Side-chain swaps in a minibinder against a bacterial CYTH domain-containing protein

Target sequence: MGKEIERKFLVSFLPEGMGGTTMRQGYLQPEKERAVRVRTVQKDGSKKGVLTIKGIGSESGMSRYEFETEIPVPDADHLLSLCDKPLIEKTRYKYDYEDLTWEIDEFHGVNDGLVVAEVELESEDQQFEKPNFIGEEVTGQVKYYNMMLLKNPYTTWGK

Starting binder sequence: NEEEEEIIFRLVMDAVISIIIKAKDPNKSKKEKKDLYKIAINILIRYLEDKKKGKLKLKVKKQ

Here is the predicted structure of the unmutated complex.
Amino acid sequence: MGKEIERKFLVSFLPEGMGGTTMRQGYLQPEKERAVRVRTVQKDGSKKGVLTIKGIGSESGMSRYEFETEIPVPDADHLLSLCDKPLIEKTRYKYDYEDLTWEIDEFHGVNDGLVVAEVELESEDQQFEKPNFIGEEVTGQVKYYNMMLLKNPYTTWGK
Amino acid sequence: NEEEEEIIFRLVMDAVISIIIKAKDPNKSKKEKKDLYKIAINILIRYLEDKKKGKLKLKVKKQ
């Protein structure tokens, strides 16, 4: 219950030896009211394609409808070639530290150089220890959201 | 229920239409267009099969 309190941080370096899940994703029809997303997900040599269609958000903005289905990898790769560019490319790691699980996203391609971590908390005031690779907190900064990184990739922020 | 099925139908049609629009790019070869139409048709077939089996699942995802 209440696992929607997330804190987001920049990551200074990645610990060695972590296995991750590699993702390539894009949109055939981006955003706002209707999103058609395709991705491939790869871990340990196993790969699958996923098609996700997200519906019109409620008038309150609290939720979106979602339909998701697995598709053959060749179909996913073909659809990805047609998605609006750029694609989101990232590797996701999970890191357990002091009874919390950190979800670390290492971005590639057009977002190369960006590494962010998220941790879920039970309350906004929860005290927690941070691994030494956790840097500046960026919670709530919209530019770090995956959808916004699609629209305004990290590699373009300083140019 | 009927409202949820209508929402899923619109979601599926958005996917199918998006693929068809991409397939109409004049720079696509005949083979590429044919493959894309096949993908769009297969998505619609999966939807129709899930509907007949009562397996349509509408997820509510928080933003």

All complexes here are modeled, and the binding outcomes are predictions drawn from them, not measurements.

Mutant Leu11Val/Leu58Pro shows a loss of predicted affinity against the starting design. Binder Leu11, in the first helix, rests against target Ile53, and binder Leu58, in a loop, against target Tyr65. The mutant cannot be placed reliably, so its contacts are unknown. Shortening either leucine may remove useful hydrophobic packing.

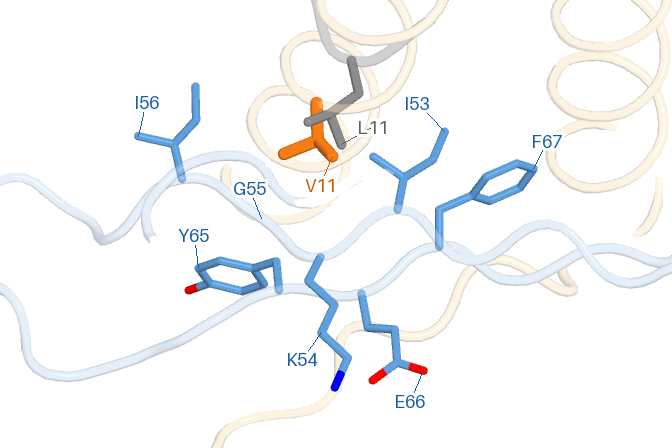
Leu11Val near target Ile53, Tyr65 and Phe67, with the old side chain gray, the new one orange and target residues blue. Only one of the repeated predictions is pictured each time, with dashes for its possible hydrogen bonds; the description keeps to bonds found in a majority of the models.

Logged Lys28Pro/Lys61Met. Predicted affinity for the target: worsened. Binder loop residue Lys28 only grazes target Leu82, while Lys61, in the binder's strand, makes a backbone hydrogen bond with target Arg64. No dependable complex emerges after the swaps. Methionine could keep that bond, so the cause may be the lost charges or a loop constrained by proline.

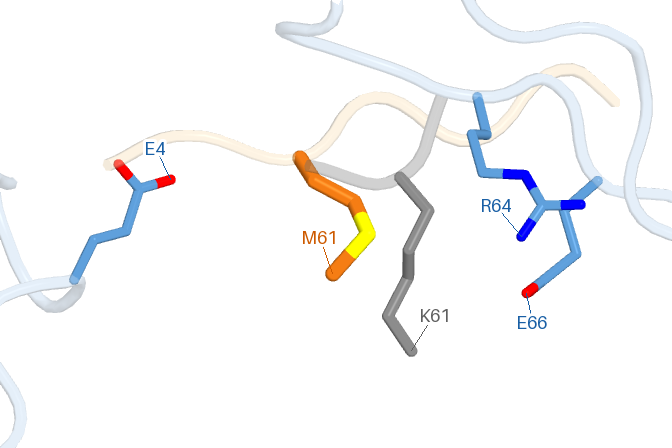
Lys61Met overlaid on the earlier pose, with target Glu4, Arg64 and Glu66.

Introduced into the binder, Asp35Arg/Lys62Pro gives a predicted affinity that is greatly improved. Binder position 35, in the second helix, lies against target His78 before and after, and strand position 62 stays at the fringe of target Met62 and Ser63. The contacts do not explain the gain. Removing a negative charge near target Asp75 may help, or proline may stiffen the strand. Both swaps carry forward in the best design so far.

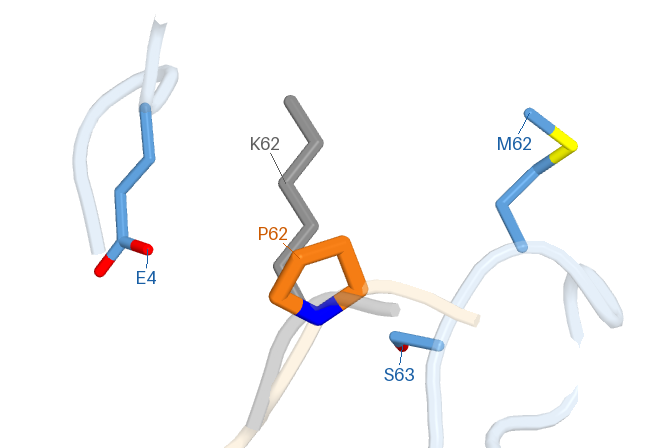
Lys62Pro beside target Glu4, Met62 and Ser63.

Mutant Lys22Trp/Asn42His roughly matches the best design so far in predicted affinity and is not kept. On the binder's helices, Lys22 brushes target Leu28 and Leu82, and Asn42 brushes target Asp75. Neither replacement holds a steady contact, and the binder sits differently on the target, so the new rings find no evident use.

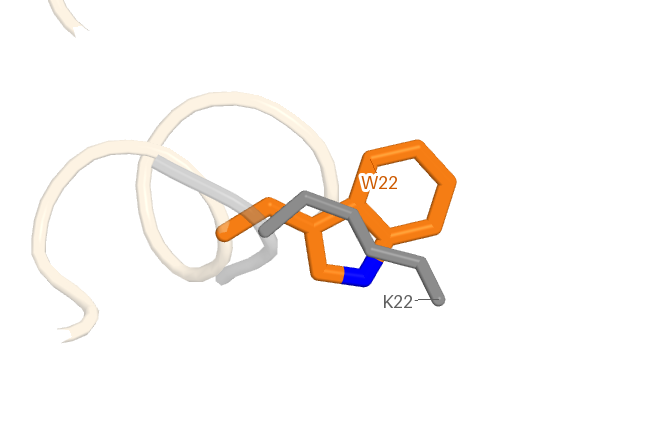
Lys22Trp with the old binder overlaid on the new pose and no target residue close enough to draw.

Logged Leu11Ser/Lys28Val. Predicted affinity for the target: much worse. In the best design so far, binder Leu11 nestles among target Ile53, Tyr65, Glu66 and Phe67, and binder Lys28 leans on target Leu82. The mutant has no reliable placement. A small polar serine probably suits that largely hydrophobic patch poorly, though the valine may share the blame.

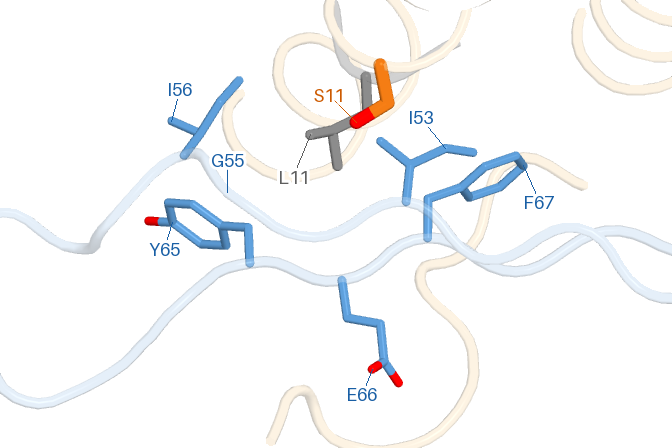
Leu11Ser overlaid on the earlier pose, with target Ile53, Tyr65, Glu66 and Phe67.

Introduced into the binder, Leu36Met/Lys61Gln severely compromises predicted affinity. Binder Leu36, in the second helix, contacts target His78 and Leu82, while binder Lys61 pairs with the backbone of target Arg64 and lies against target Glu66. The new complex is too uncertain to read. Both replacements of Lys61 so far accompany losses, hinting that a positive charge beside that glutamate is useful.

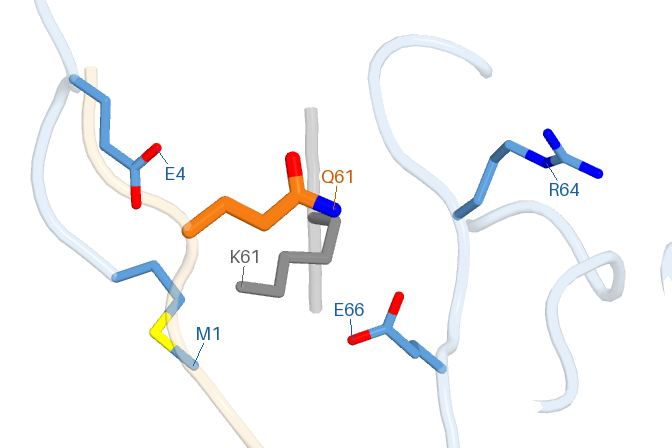
Lys61Gln overlaid on the earlier pose, with target Glu4, Arg64 and Glu66.

Mutant Ser18Ala/Leu36Ala shows a gain in predicted affinity. In the binder's first helix, Ser18 only skims target Gln29 and Val36, whereas Ala18 settles against target Leu28 and Val36, plausibly a better match for these nonpolar neighbors. Binder Ala36 largely releases target His78 and Leu82. Meanwhile binder Lys22 gains contact with target Leu28 and a salt bridge to target Asp84, and binder Glu32 gains a backbone hydrogen bond to target His78. Both swaps join the best design so far.

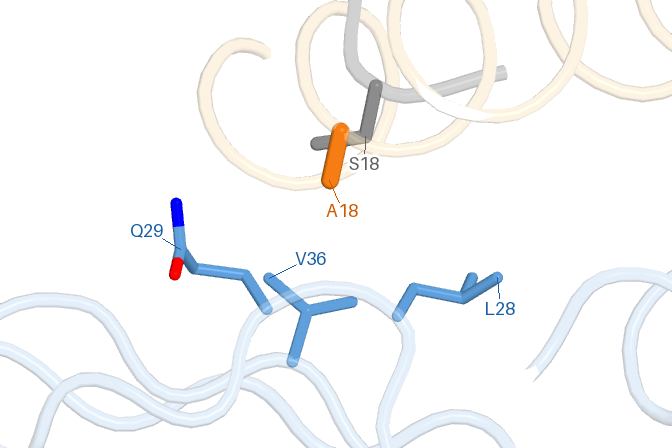
Ser18Ala beside target Leu28, Gln29 and Val36.

Logged Glu3Lys/Lys28Leu. Predicted affinity for the target: about the same. Binder position 3 has no stable contact with either charge, and binder Leu28 rests on target Leu82 as the lysine does. That contact seems to need only a stretch of hydrocarbon. Neither swap is kept.

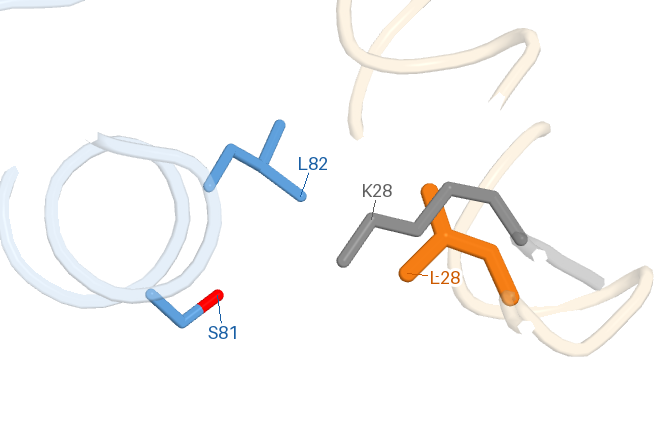
Lys28Leu beside target Ser81 and Leu82.

Introduced into the binder, Arg10Gln/Ile45Ala leaves predicted affinity about level. Neither helical position engages the target before or after, which probably explains the tolerance. A salt bridge appears between binder Asp14 and target Arg34 without evident benefit, and the swaps are set aside.

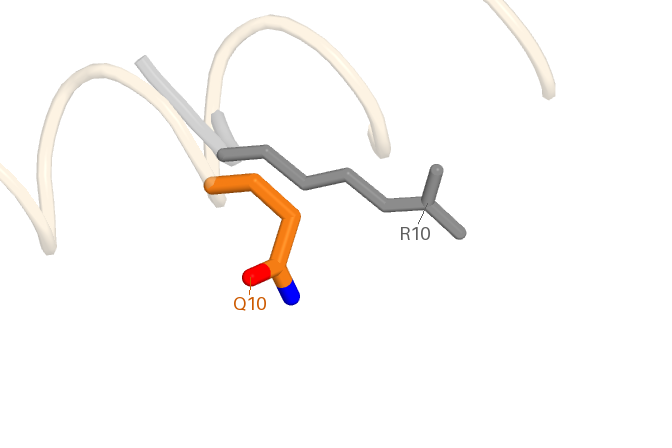
Arg10Gln, with no target residue close enough to draw.

Mutant Glu6Arg/Arg46Lys is near parity in predicted affinity and is not kept. Binder position 6 makes no lasting contact either way. Arg46, in the binder's second helix, hydrogen bonds to the backbone of target Glu70, while the lysine only grazes target Thr69 and Glu70. That bond appears dispensable.

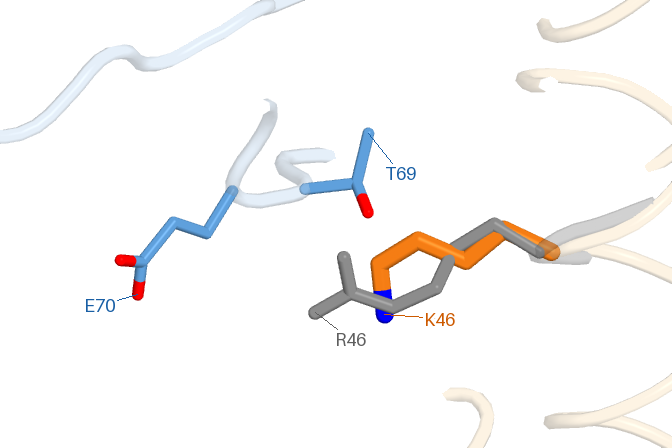
Arg46Lys beside target Thr69 and Glu70.

Logged Leu11Tyr/Leu56Phe. Predicted affinity for the target: maintained. Binder Tyr11 keeps target Ile53 and Tyr65, gives up Phe67, and reaches Arg34, Lys54 and Gly55, hydrogen bonding to the glycine backbone. In the binder's loop, Phe56 loses most of the leucine's contact with target Phe67. Gains and losses may cancel, and position 11 seems to tolerate growth better than shrinkage. Neither swap carries forward.

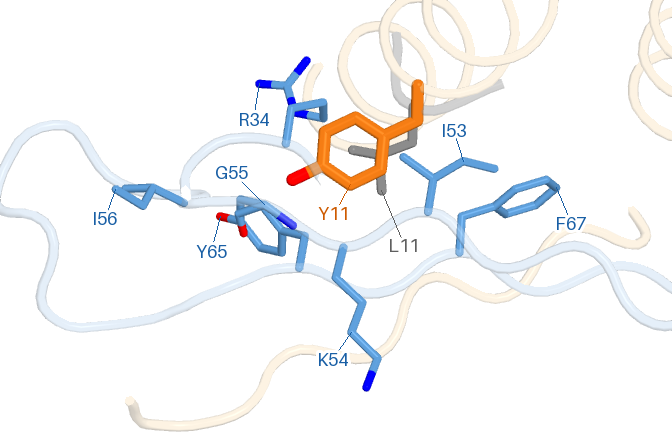
Leu11Tyr among target Arg34, Ile53, Gly55, Tyr65 and Phe67.

Introduced into the binder, Leu56Gln/Gln63Arg roughly conserves predicted affinity and is not adopted. Binder Gln56 lets go of target Phe67. At the binder's tip, Arg63 keeps the glutamine's hydrogen bonds to the backbones of target Gly61 and Met62 and adds packing against the glycine. Either binder Leu56 contributes little or the arginine compensates.

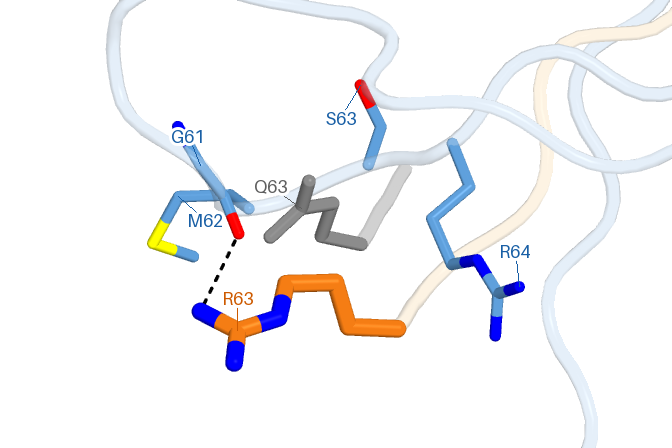
Gln63Arg beside target Gly61, Met62, Ser63 and Arg64.

Mutant Ile39Tyr/Val60Phe shows a large loss of predicted affinity. Tyr39, in the binder's second helix, retains the isoleucine's contacts with target Asp75, His78 and Leu79 and hydrogen bonds to the histidine. In the binder's strand, Phe60 spreads beyond target Tyr65 to Ser63 and Arg64. Binder Glu32, however, loses its hold on target His78. Either ring may be too bulky for a close fit, despite the added contacts.

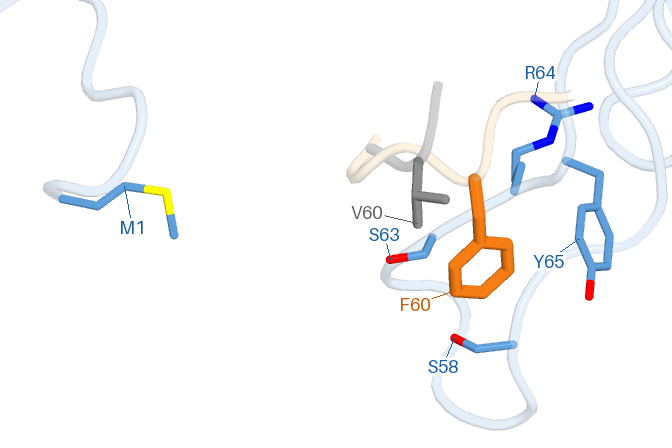
Val60Phe beside target Ser63, Arg64 and Tyr65.

Logged Lys22Arg/Arg35Gln. Predicted affinity for the target: little changed. Binder Arg22 preserves the salt bridge to target Asp84 and adds hydrogen bonds to the backbones of target Leu28 and Leu82. Binder Gln35 stays against target His78 but drops the bond to the backbone of target Pro74. Either positive side chain seems to serve at position 22. The swaps are not retained.

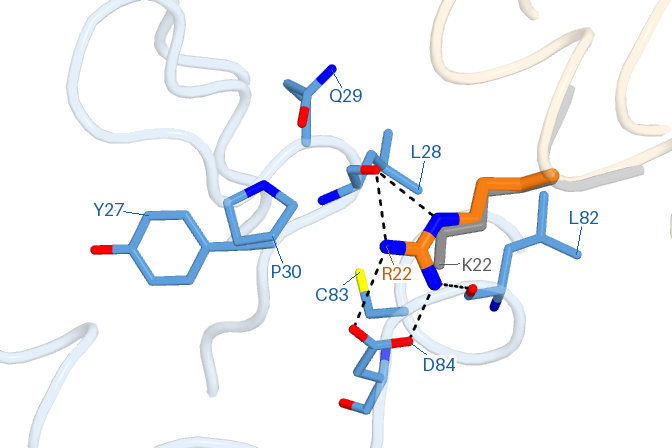
Lys22Arg beside target Leu28, Leu82 and Asp84.

Introduced into the binder, Arg35Tyr/Gln63His gives a similar predicted affinity and is set aside. Binder Tyr35 keeps the arginine's contacts with target Pro74 and His78 and adds a hydrogen bond to target Asp75. Binder His63 keeps its backbone pairing with target Met62 but loses the bond to target Gly61. With glutamine and tyrosine both tolerated, position 35 does not seem to need a positive charge.

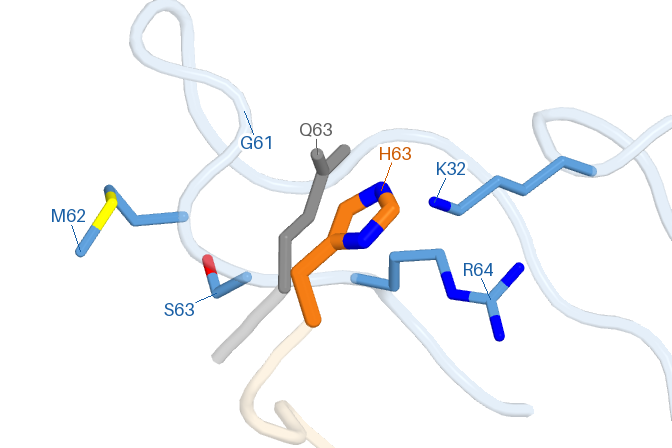
Gln63His beside target Gly61, Met62, Ser63 and Arg64.

Mutant Ile7Leu/Ile39Phe shows a steep drop in predicted affinity. Position 7, in the binder's first helix, stays on target Tyr65. Binder Phe39 keeps target Asp75 and Leu79 but trades His78 for Ile71, and binder Leu56 and Lys61 lose contact with target Phe67 and Glu4, respectively. A second large loss with a ring at position 39 suggests limited room there, though neither ring is tested alone.

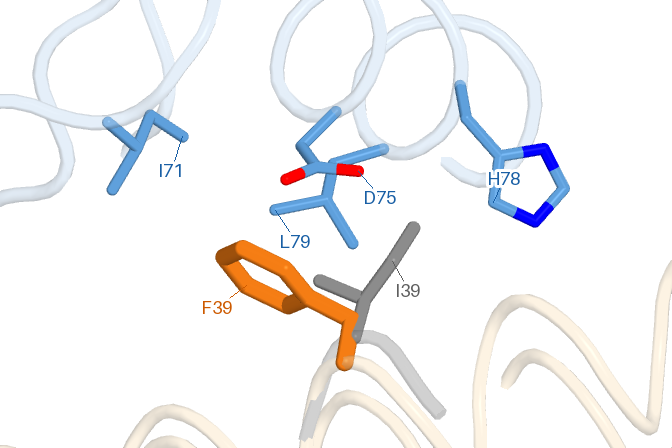
Ile39Phe among target Ile71, Asp75, His78 and Leu79.

Logged Lys22Pro/Leu58Phe. Predicted affinity for the target: sharply worsened. Binder Pro22 gives up target Leu28 and the salt bridge to target Asp84, and hardly reaches target Leu82. Binder Phe58 remains on target Tyr65. Proline lacks the backbone NH that a helix uses for hydrogen bonding, so it may also distort the first helix, where binder Ala18 loses target Leu28. It is the likelier cause, but is not isolated.

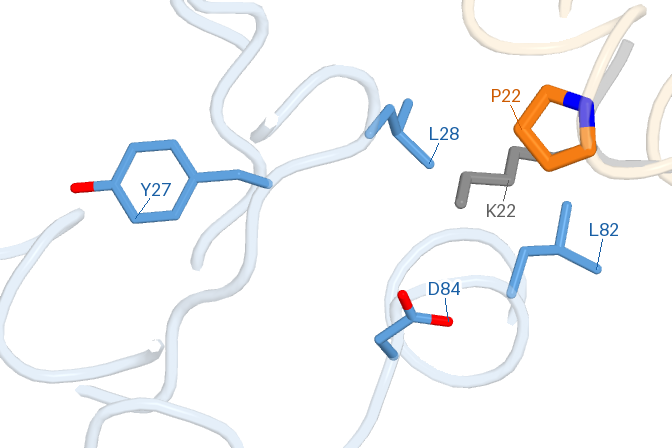
Lys22Pro near target Leu28, Leu82 and Asp84.

Introduced into the binder, Ala36Leu/Arg46Lys leaves predicted affinity about the same and is not kept. Binder Leu36 regains target His78 and Leu82, while binder Lys46 touches target Glu70 without the arginine's hydrogen bond. Binder Ala18 loses target Leu28, and binder Lys22 loses its salt bridge. Since leucine returns at little cost, the earlier gain may owe more to Ser18Ala, though the accompanying swap leaves this uncertain.

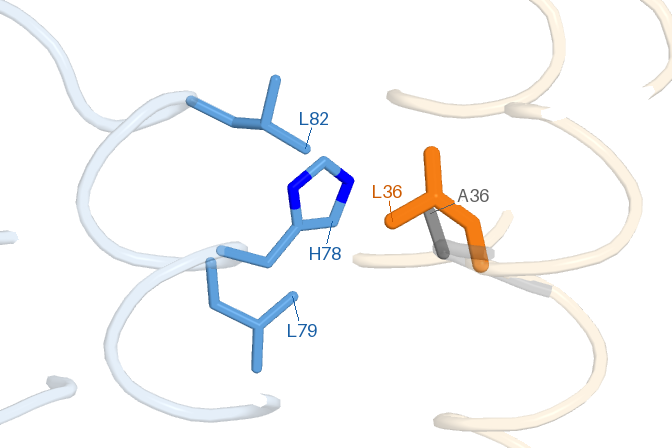
Ala36Leu beside target His78, Leu79 and Leu82.

The best design overall is Ser18Ala/Asp35Arg/Leu36Ala/Lys62Pro, with a confidently modeled interface and far better predicted binding than the start.

Final binder sequence: NEEEEEIIFRLVMDAVIAIIIKAKDPNKSKKEKKRAYKIAINILIRYLEDKKKGKLKLKVKPQ

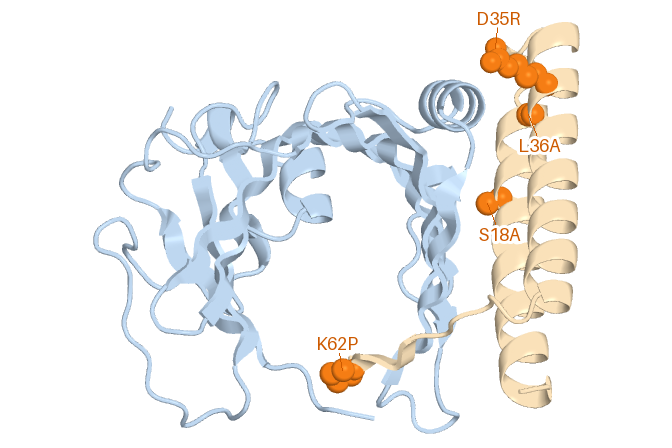
The final complex, with the target pale blue, the binder pale orange and side chains that differ from the start as orange spheres.

The predictions favor a binder that covers two hydrophobic areas. At the first, binder Ile7, Ile8, Leu11, Val12, Ala15, Leu58 and Val60 cover target Ile53, Tyr65 and Phe67, with leucine or tyrosine accepted at position 11. At the second, binder Ala18 fits against target Leu28 and Val36, while binder Ile19, Ile39 and Ile43 supply aliphatic packing around target Leu79 and Leu51.

Around these areas, the predictions favor lysine or arginine at binder position 22 facing target Asp84, and accept arginine, glutamine or tyrosine at position 35 against target His78. The binder's tail pairs through its backbone with target Met62, Arg64 and Glu66, and the favored version carries Lys61, salt-bridged to that glutamate, followed by Pro62. Swaps to avoid, each judged alongside a second swap, are small residues at binder position 11, aromatic rings at 39 and perhaps 60, proline at 22, 28 or 58, and loss of the charge at 61. Extra hydrogen bonds at the rim bring no clear predicted benefit.